# Side-chain swaps in a minibinder against thymidylate kinase

The site on this thymidylate kinase, from an unclassified Candidatus Melainabacteria organism, posed a problem of mixed chemistry: a binder had to cover hydrophobic helix faces while accommodating the polar and charged groups among them. The starting design, a 75-residue minibinder, approached it mainly through helices 2 and 3.

Target sequence: MYFITFEGIDGSGKTTQIDLLKKHFSGRKDVIFTANPGETQLGKELRKILLHRNDLKLSEINEMFLFFTGIQDNYEKVILPAISQEKNVLCDRYYDSTIAYQGFGRRLDINKILKLVEVTALPEPNLTILFRIDFDVFLERAEKKASKDKIESSKSQFYKSVISGYDELAKIHKNRYVVLDGLRPIELLHKQVIEVLKDRLNIC

Starting binder: QSLADFLRKSGGDESFYEAFLFAIGAFVRLLIKPGTDSDDVQELLELLEKIWEDKDEEAMPEFRELFERIQRRRQ

Predicted starting complex, target first:
């Protein structure tokens, strides 16, 4: 049974593709969907804190602690039991998101993040599907949603670093990474995802 | 196992990260409880950050002391 993760910057089309996969695998008892943050009870509480506890001054390091705790909880309560019951797990974000956003984006010490992964014995996914877009596409999509303010220069650098971080992860882990173009039409990209799961893992 | 027992075990590089992970876990469970004072939470967060940045042997006991003090107030 396989552990599959889905990664991508905000606006990459990842959520839409996962929703389509949920429909595709609807009624299958051998396929489990999960997500970080927010799938377990603890993860849901952590998500509320990250979004709504404005009375707390969370540093970049504090946010990383909360996100990583949620991943660990999800692994112990959802992922490991599902794999032990011979089910395939399709997981929306994993510790690669921590490396990309907190490591590359916030410039936290990646070696320390990798030490946390090592000590918790969080398993490497069998397959990671990365939905990739260029920074220009990200910016265009974000600004179209902006009845909101323009993206500040410091936020631009953050998102550039996140995209670069995912590119580096895909290079380092080319054996488990499949990079798909997040600009492709929704239906064509969905077909590509299904083909990847079928060709790589015989899941379909 | 108590937080005190776990913190006593932190001595090597891997033991440090294990102790740190349990401290984060205990803190998170305190954080999600309603009624926890925001100033107390903020102090614990600052100590966790200090432990992470420096592997500070002094900050870990400070974290433990503050955490236990907060737990006593809630009883």
């Amino acid at each position: 049974m396989y552990f599959i993760t889905f990664e991508g910057i905000d606006g990459s089309g990842k959520t839409t593709q996962i929703d389509l996969l949920k429909k595709h695998f609807s009624g299958r008892k051998d396929v489990i969907f999960t997500a970080n943050p927010g799938e377990t009870q603890l993860g849901k509480e952590l998500r509320k804190i990250l979004l709504h506890r404005n009375d707390l001054k969370l540093s970049e390091i504090n946010e990383m602690f909360l996100f990583f705790t949620g991943i660990q909880d999800n692994y112990e309560k959802v992922i490991l039991p599902a794999i032990s019951q011979e089910k395939n797990v399709l997981c929306d974000r994993y510790y690669d998101s921590t490396i990309a956003y907190q490591g590359f984006g916030r410039r936290l010490d990646i070696n320390k993040i990798l030490k946390l992964v090592e000590v918790t014995a969080l398993p490497e996914p069998n397959l990671t599907i990365l939905f990739r877009i260029d920074f220009d596409v990200f910016l265009e999509r974000a600004e179209k949603k902006a009845s909101k303010d323009k993206i500040e220069s410091s936020k631009s650098q953050f998102y550039k670093s996140v995209i670069s971080g995912y590119d580096e992860l895909a290079k380092i882990h080319k054996n488990r990474y499949v990079v798909l173009d997040g600009l492709r039409p929704i239906e064509l990209l969905h077909k590509q995802v299904i083909e990847v799961l079928k060709d790589r893992l015989n899941i379909c | 196992q108590s937080l005190a027992d776990f913190l006593r075990k932190s001595g090597g590089d891997e033991s440090f990260y294990e102790a740190f992970l349990f401290a984060i876990g205990a803190f998170v469970r305190l954080l999600i409880k309603p009624g926890t004072d925001s100033d107390d939470v903020q102090e614990l967060l600052e100590l966790l950050e200090k432990i992470w940045e420096d592997k500070d042997e002094e900050a870990m006991p400070e974290f433990r002391e503050l955490f236990e003090r907060i737990q006593r107030r809630r009883q």

All structures and binding effects described here were computed, and none was measured. Each trial applied one or more swaps to the running best, initially the starting design.

## Helix 3 and the surface around target Phe65

Trial 1 made the swap Leu48→Gln in helix 3, where the leucine lay against target Phe65. This was predicted to render the binder less potent than the running best. Glutamine still touched Phe65, but binder Leu21, Ile24 and Val28 each lost a contact, suggesting looser packing along helix 2.

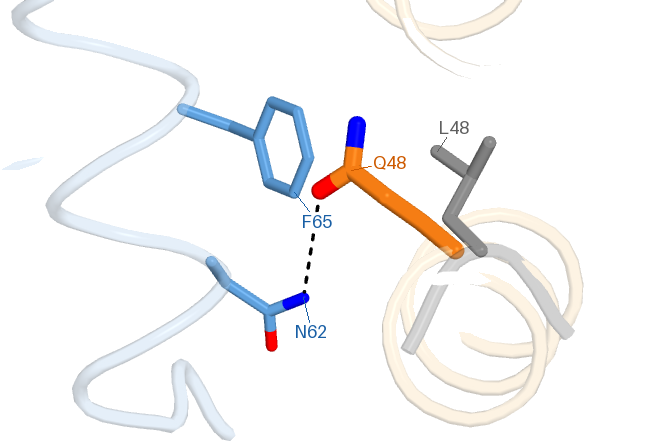
Leu48→Gln beside target Asn62 and Phe65, with the old side chain gray, the new one orange and target residues blue. The close-ups each come from a single predicted structure, whose polar contacts are dashed; the discussion ignores those that don't recur across predictions.

Trial 2 combined Ser2→Thr/Phe20→Leu/Trp52→Phe/Glu53→Leu. Ser2 had no steady contact, Phe20 met target Phe65, Trp52 lay among target Ile61, Met64, Phe65, Lys112 and Leu116, and Glu53 touched Ile61. The computed result was a probable gain in affinity, and this became the running best. Leu20 now met target Leu116, while positions 52 and 53 kept their partners and backbone hydrogen bonds to Lys112. Leucine plausibly suited nonpolar Ile61 better than glutamate, although no swap was isolated.

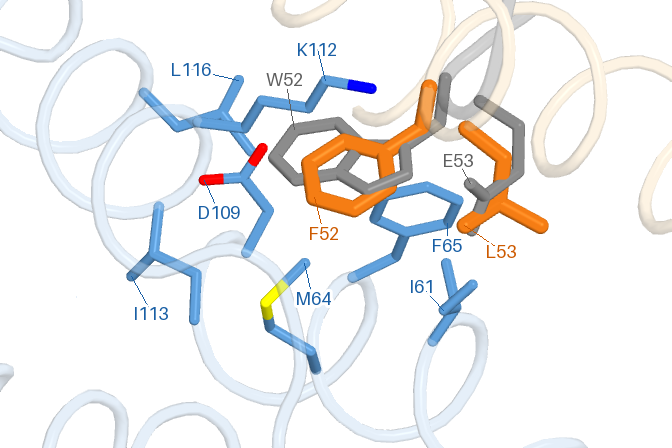
Trp52→Phe/Glu53→Leu near target Ile61, Met64, Phe65, Lys112 and Leu116.

Trial 3 introduced Glu18→Asp/Leu48→Ser/Glu49→Val/Leu53→Phe. The old residues touched target Val119, Phe65, Ile61 and Ile61, respectively, and Glu49 also met Asn62 and hydrogen-bonded to Ser59. Predicted affinity worsened sharply. No reliable complex emerged, though valine could not have preserved that side-chain hydrogen bond.

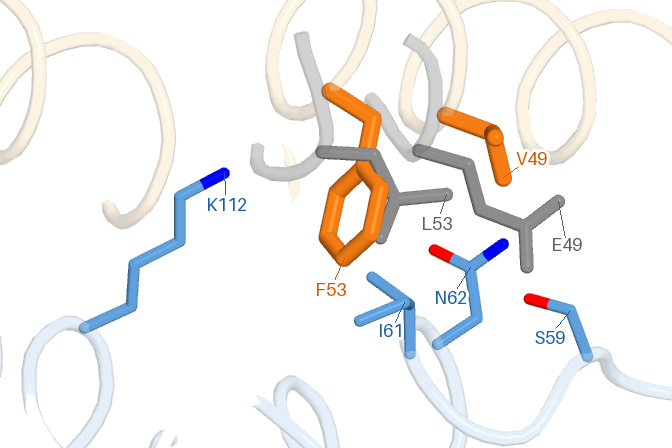
Glu49→Val/Leu53→Phe near target Ser59, Ile61, Asn62 and Lys112.

Trial 4 tested Ala4→Pro/Arg8→Phe/Tyr17→His/Leu48→Lys. The two helix 1 residues had no steady contacts, Tyr17 spanned target Lys112, Lys115, Leu116 and Val119, and Leu48 met Phe65. According to the model, recognition was probably severely impaired. The binder's placement was uncertain; a helical proline and a charge beside Phe65 were both possible causes.

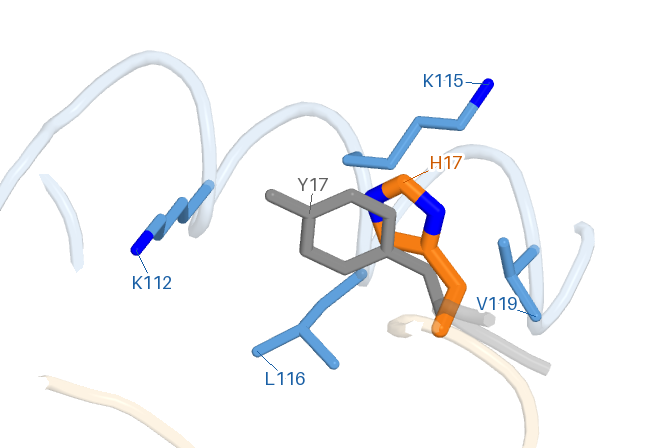
Tyr17→His near target Lys112, Lys115, Leu116 and Val119.

Trial 5 applied Leu48→Gln to the trial 2 design, where leucine still touched target Phe65. The binder was predicted to be less potent. Gln48 kept that contact and binder Leu45 gained a backbone hydrogen bond to target Asn62, but Leu20 left target Leu116. The glutamine formed no hydrogen bond to the target, which may have left its polarity uncompensated.

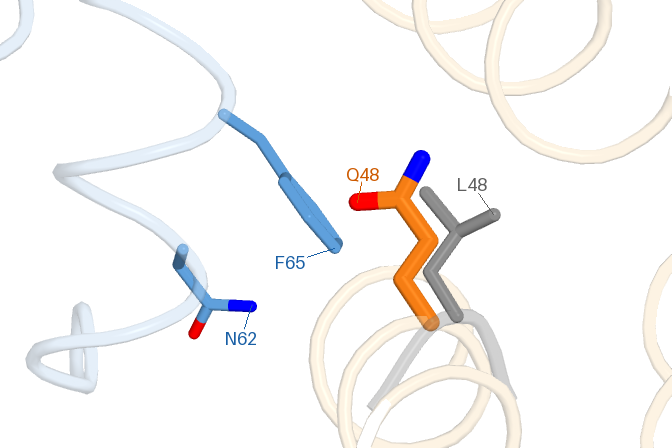
Leu48→Gln beside target Asn62 and Phe65.

## Helix 2 and its neighbors in helix 3

Trial 6 made Phe16→Trp/Glu18→Leu/Phe27→Val in helix 2, where only Glu18 had a steady partner, target Val119. The calculation indicated a probable gain in affinity, and these swaps were carried forward. Leu18 retained Val119, plausibly as a better hydrophobic match, while Trp16 and Val27 made no steady contact. Binder Leu31 also reached target Leu56, and the credit could not be divided.

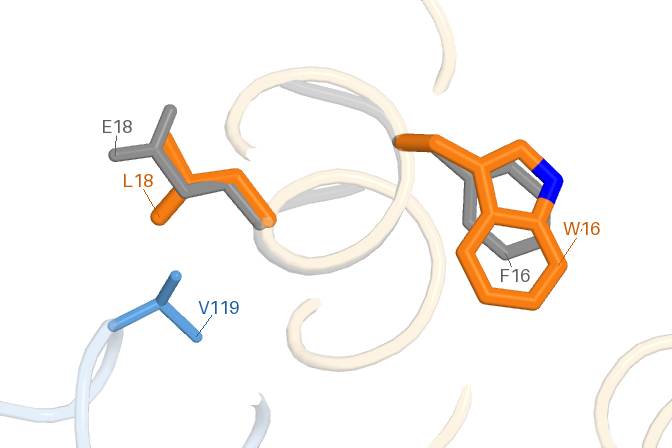
Glu18→Leu/Phe16→Trp, with target Val119.

Trial 7 combined Tyr17→Phe/Gln42→Ile/Leu53→Lys. Tyr17 covered the target patch from Lys112 to Val119, Gln42 hydrogen-bonded to the backbone of target Lys57, and Leu53 touched Ile61. Predicted affinity was roughly maintained, and the running best stood. Phe17 kept the same partners, suggesting that the hydroxyl was dispensable. Ile42 traded Lys57 for target Leu56, and Lys53 touched Ile61 with a backbone hydrogen bond to Lys112, so gains and losses may have canceled.

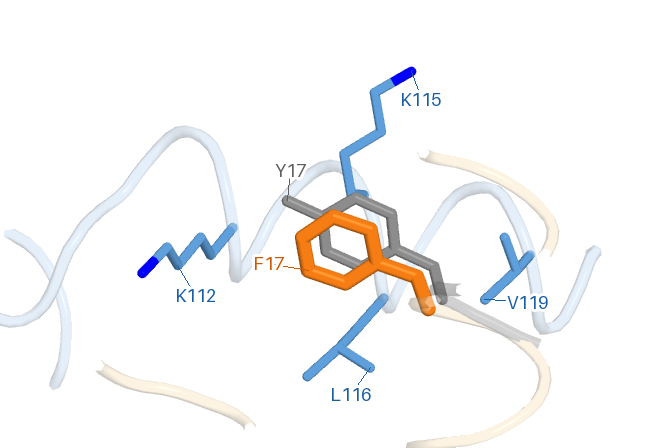
Tyr17→Phe near target Lys112, Lys115, Leu116 and Val119.

Trial 8 introduced Leu31→Lys/Leu48→Trp/Glu49→Met/Leu53→Ile. Leu31 nestled among target Ile49, Leu56 and Leu66, while the others contacted target Phe65, Ser59 and Ile61. Modeled recognition was greatly impaired, and no dependable arrangement was found. A lysine among aliphatic side chains was one likely liability.

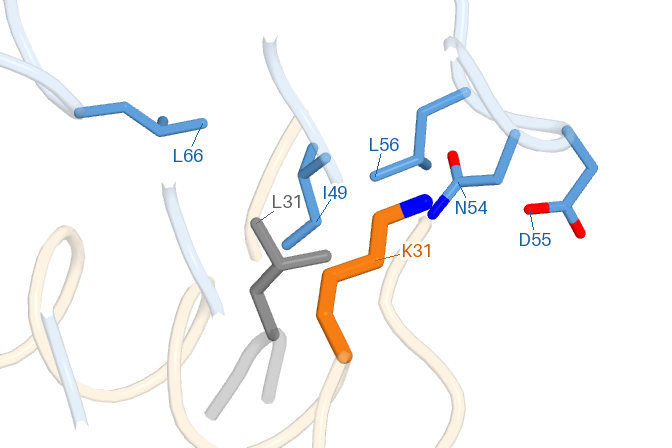
Leu31→Lys laid onto the earlier design's pose, near target Ile49, Leu56 and Leu66.

Trial 9 tested Leu21→Thr/Leu45→Val/Leu48→Trp/Phe52→Gln. Leu21 touched target Val119 and Thr120, Leu45 met Asn62, and Leu48 and Phe52 shared Phe65. The variant was predicted to be far less potent. Its binding geometry was unresolved, possibly because smaller or more polar residues removed too much hydrophobic surface.

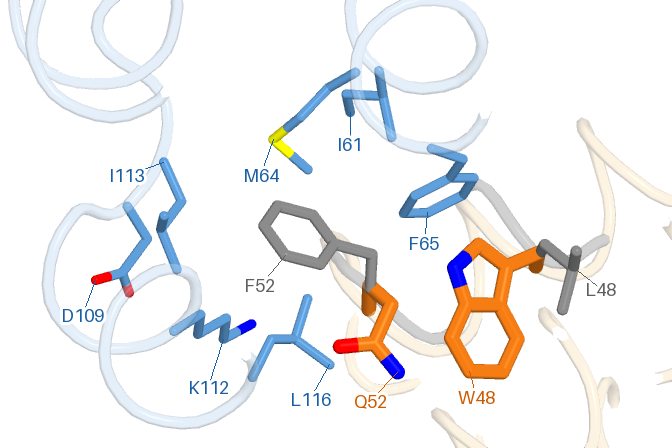
Phe52→Gln/Leu48→Trp laid onto the earlier design's pose, near target Ile61, Met64, Phe65 and Leu116.

Trial 10 made Leu18→Glu/Ile24→Asp/Ser38→Ala. Leu18 met target Val119, Ile24 met Phe65, and Ser38 grazed Asp55 and Leu56. The computed result was a probable loss in affinity. Glu18 kept Val119, Ala38 remained peripheral, and Asp24 gained a hydrogen bond to target Thr69 while still touching Phe65. That bond may not have repaid the cost of stripping water from carboxylates beside nonpolar groups.

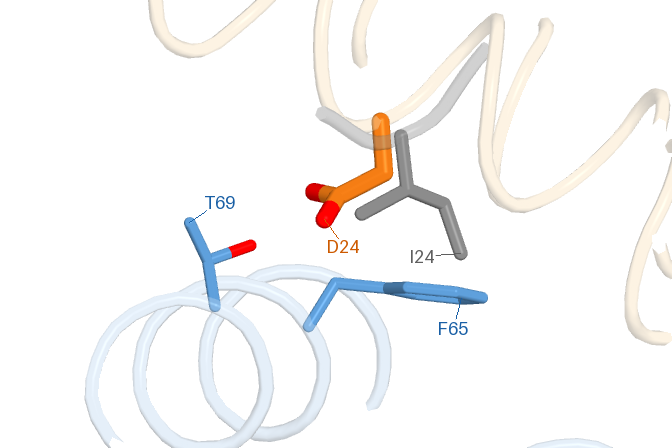
Ile24→Asp beside target Phe65 and Thr69.

## The patch around target Ile61 and the flanking contacts

Trial 11 combined Glu14→Asp/Glu49→Leu/Leu53→His/Asp54→Tyr. Loop residues Glu14 and Asp54 only brushed target Val119 and Lys112, respectively; Glu49 and Leu53 touched Ile61, with Glu49 also bonding to Ser59. Predicted affinity fell steeply. Without a trustworthy complex, the loss of the glutamate's hydrogen bond remained only a candidate explanation.

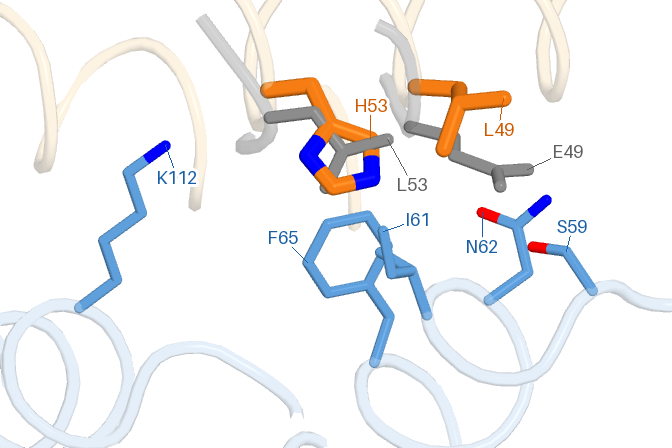
Glu49→Leu/Leu53→His near target Ser59, Ile61 and Lys112.

Trial 12 made the single swap Phe52→Leu, replacing the ring that lay among target Ile61, Met64, Phe65, Lys112 and Leu116. According to the model, this probably impaired recognition. Leucine kept Phe65 and Lys112, including the backbone hydrogen bond, but lost the rest. It appeared too small for a space that tryptophan and phenylalanine had both spanned.

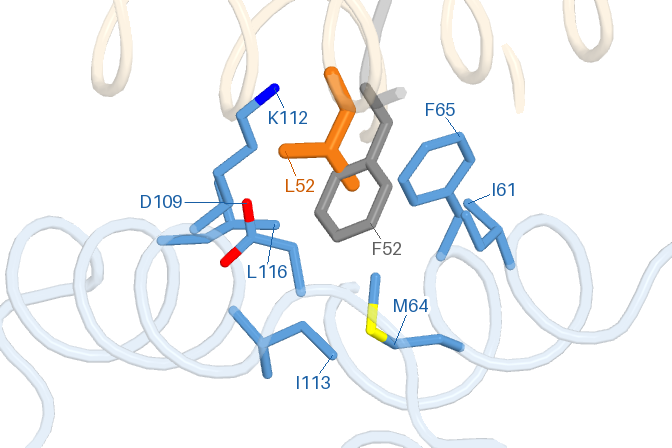
Phe52→Leu among target Ile61, Met64, Phe65, Lys112 and Leu116.

Trial 13 introduced Leu20→Met/Leu31→Met/Leu48→Tyr. These leucines touched target Leu116, the Ile49 cluster and Phe65, respectively. Predicted potency was much lower, and the binder could not be placed reliably. Since the replacements were largely hydrophobic, shape may have mattered more than polarity.

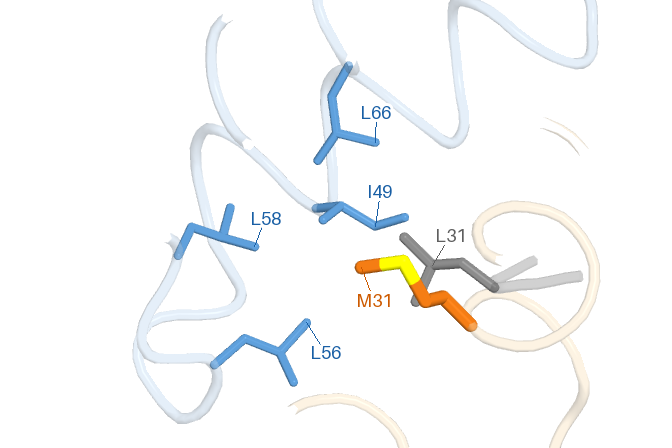
Leu31→Met near target Ile49, Leu56, Leu58 and Leu66.

Trial 14 tested Ile32→Trp in helix 2, where isoleucine touched target Leu42 and Glu45. The calculation indicated a probable loss in affinity. Tryptophan retained only Leu42, suggesting that its broad ring fitted this edge less well.

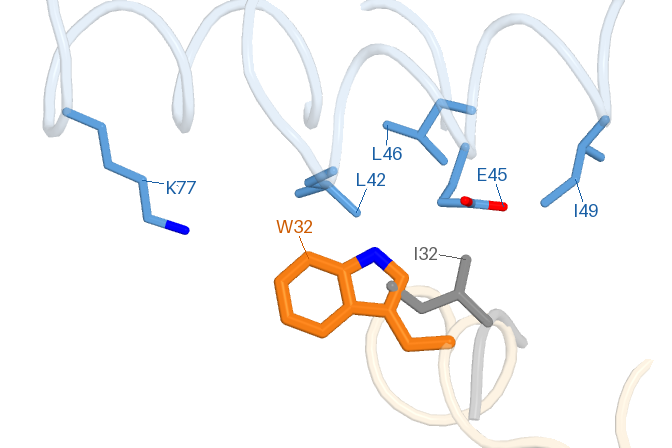
Ile32→Trp near target Leu42, Glu45 and Leu46.

Trial 15 made Tyr17→Gln/Ile24→Ser/Ser38→Arg/Glu49→Ser. Tyr17 covered the patch around target Val119, Ile24 met Phe65, Ser38 grazed Asp55 and Leu56, and Glu49 contacted Ser59 and Ile61. Predicted affinity worsened greatly. No credible complex was obtained, perhaps because helix 2 had given up nonpolar surface.

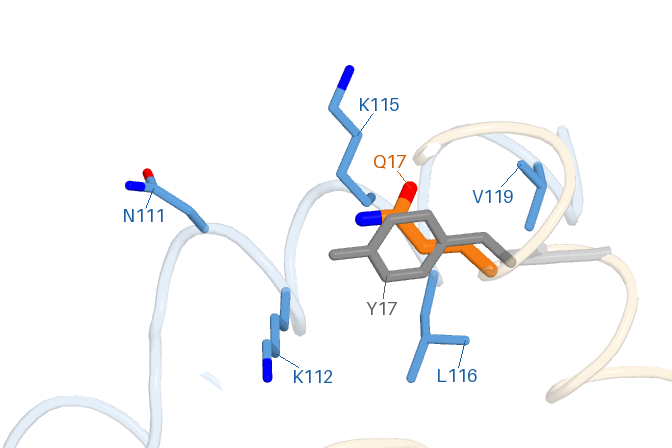
Tyr17→Gln laid onto the earlier design's pose, near target Lys112, Lys115, Leu116 and Val119.

## Helix 3 along target Arg53 to Phe65

Trial 16 combined Leu18→Ile/Gln42→Pro/Leu48→Asp/Asp54→Ile. The old residues contacted target Val119, Lys57, Phe65 and, marginally, Lys112. Modeled recognition was severely impaired, leaving the geometry uncertain. Proline could have distorted helix 3, and aspartate would have placed a charge beside Phe65.

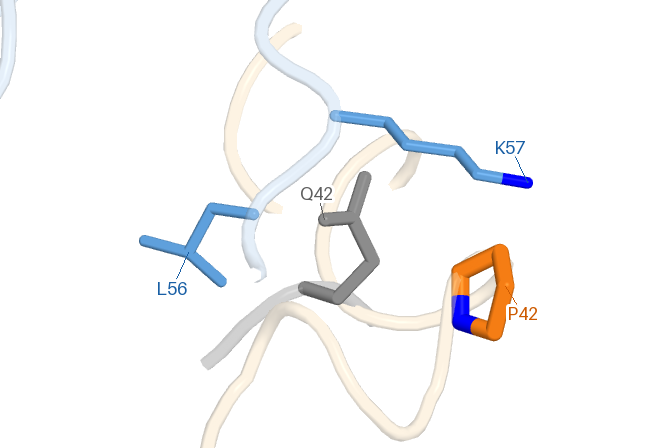
Gln42→Pro laid onto the earlier design's pose, beside target Leu56 and Lys57.

Trial 17 applied Leu48→Gln to the trial 6 design, again replacing a leucine against target Phe65. It was predicted to render the binder more potent, and it became the running best. Gln48 kept Phe65 and now hydrogen-bonded to target Asn62, a bond absent in trials 1 and 5. Binder Trp16 also reached target Lys112 as Tyr17 left it, and Leu20 regained Phe65. Glutamine apparently helped only when the surrounding design let its amide find a partner.

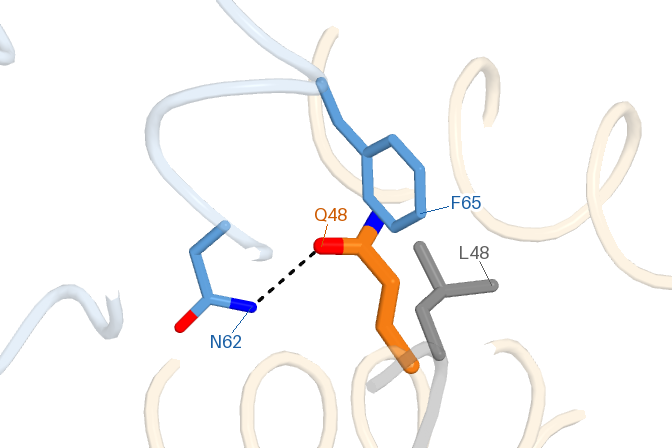
Leu48→Gln with target Asn62 and Phe65.

Trial 18 tested Val41→Glu, where valine rested against target Leu56. The computed result was a large loss in affinity. Glutamate kept Leu56 and formed a salt bridge with target Arg53, but sat close to target Asp55, and binder Ser38 lost its hydrogen bond to that aspartate. Repulsion probably outweighed the new ion pair.

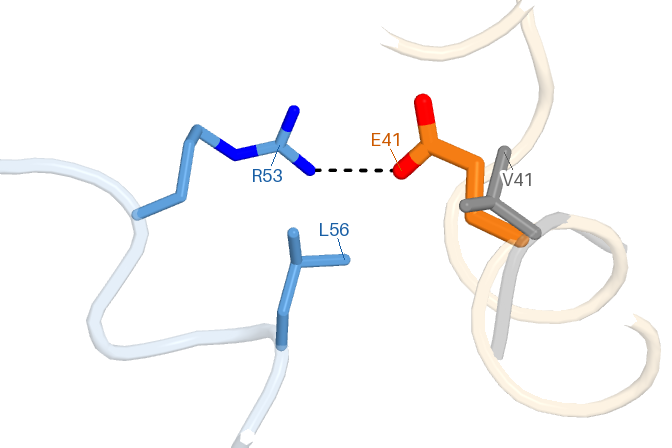
Val41→Glu near target Arg53 and Leu56.

## The interface as a whole

The best design came from trial 17 and carried Ser2→Thr/Phe16→Trp/Glu18→Leu/Phe20→Leu/Phe27→Val/Leu48→Gln/Trp52→Phe/Glu53→Leu. It was predicted to bind far better than the start, with a confidently modeled interface.

Final binder: QTLADFLRKSGGDESWYLALLFAIGAVVRLLIKPGTDSDDVQELLELQEKIFLDKDEEAMPEFRELFERIQRRRQ

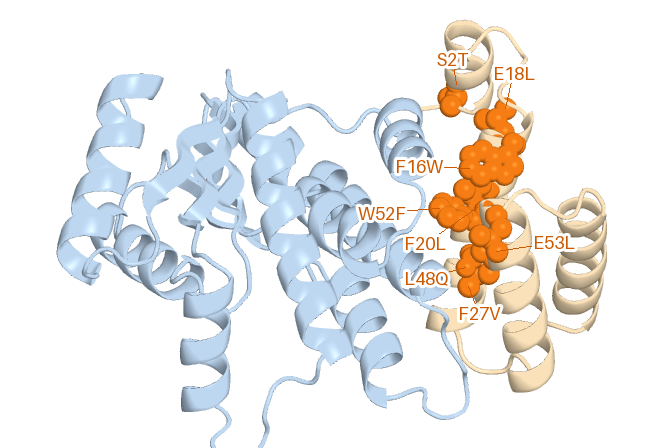
The final complex, with the target pale blue, the binder pale orange and side chains that differ from the start as orange spheres.

The predictions favored a hydrophobic center, with an aromatic ring at binder position 52 and aliphatic residues at 20 and 24 around target Phe65. Tyrosine or phenylalanine at 17 and leucine at 21 covered target Val119, while Val28, Leu31, Ile32, Val41 and Leu45 extended the nonpolar surface. Polar residues were best placed where they had partners: Ser38 with target Asp55, Gln42 with the Lys57 backbone and, depending on its surroundings, Gln48 with Asn62.

Single swaps argued against leucine at 52, tryptophan at 32 and a negative charge at 41. Combined swaps gave weaker grounds for retaining Glu49 and for avoiding helical prolines, charges at 24, 31 or 48, and large aromatic residues at 48.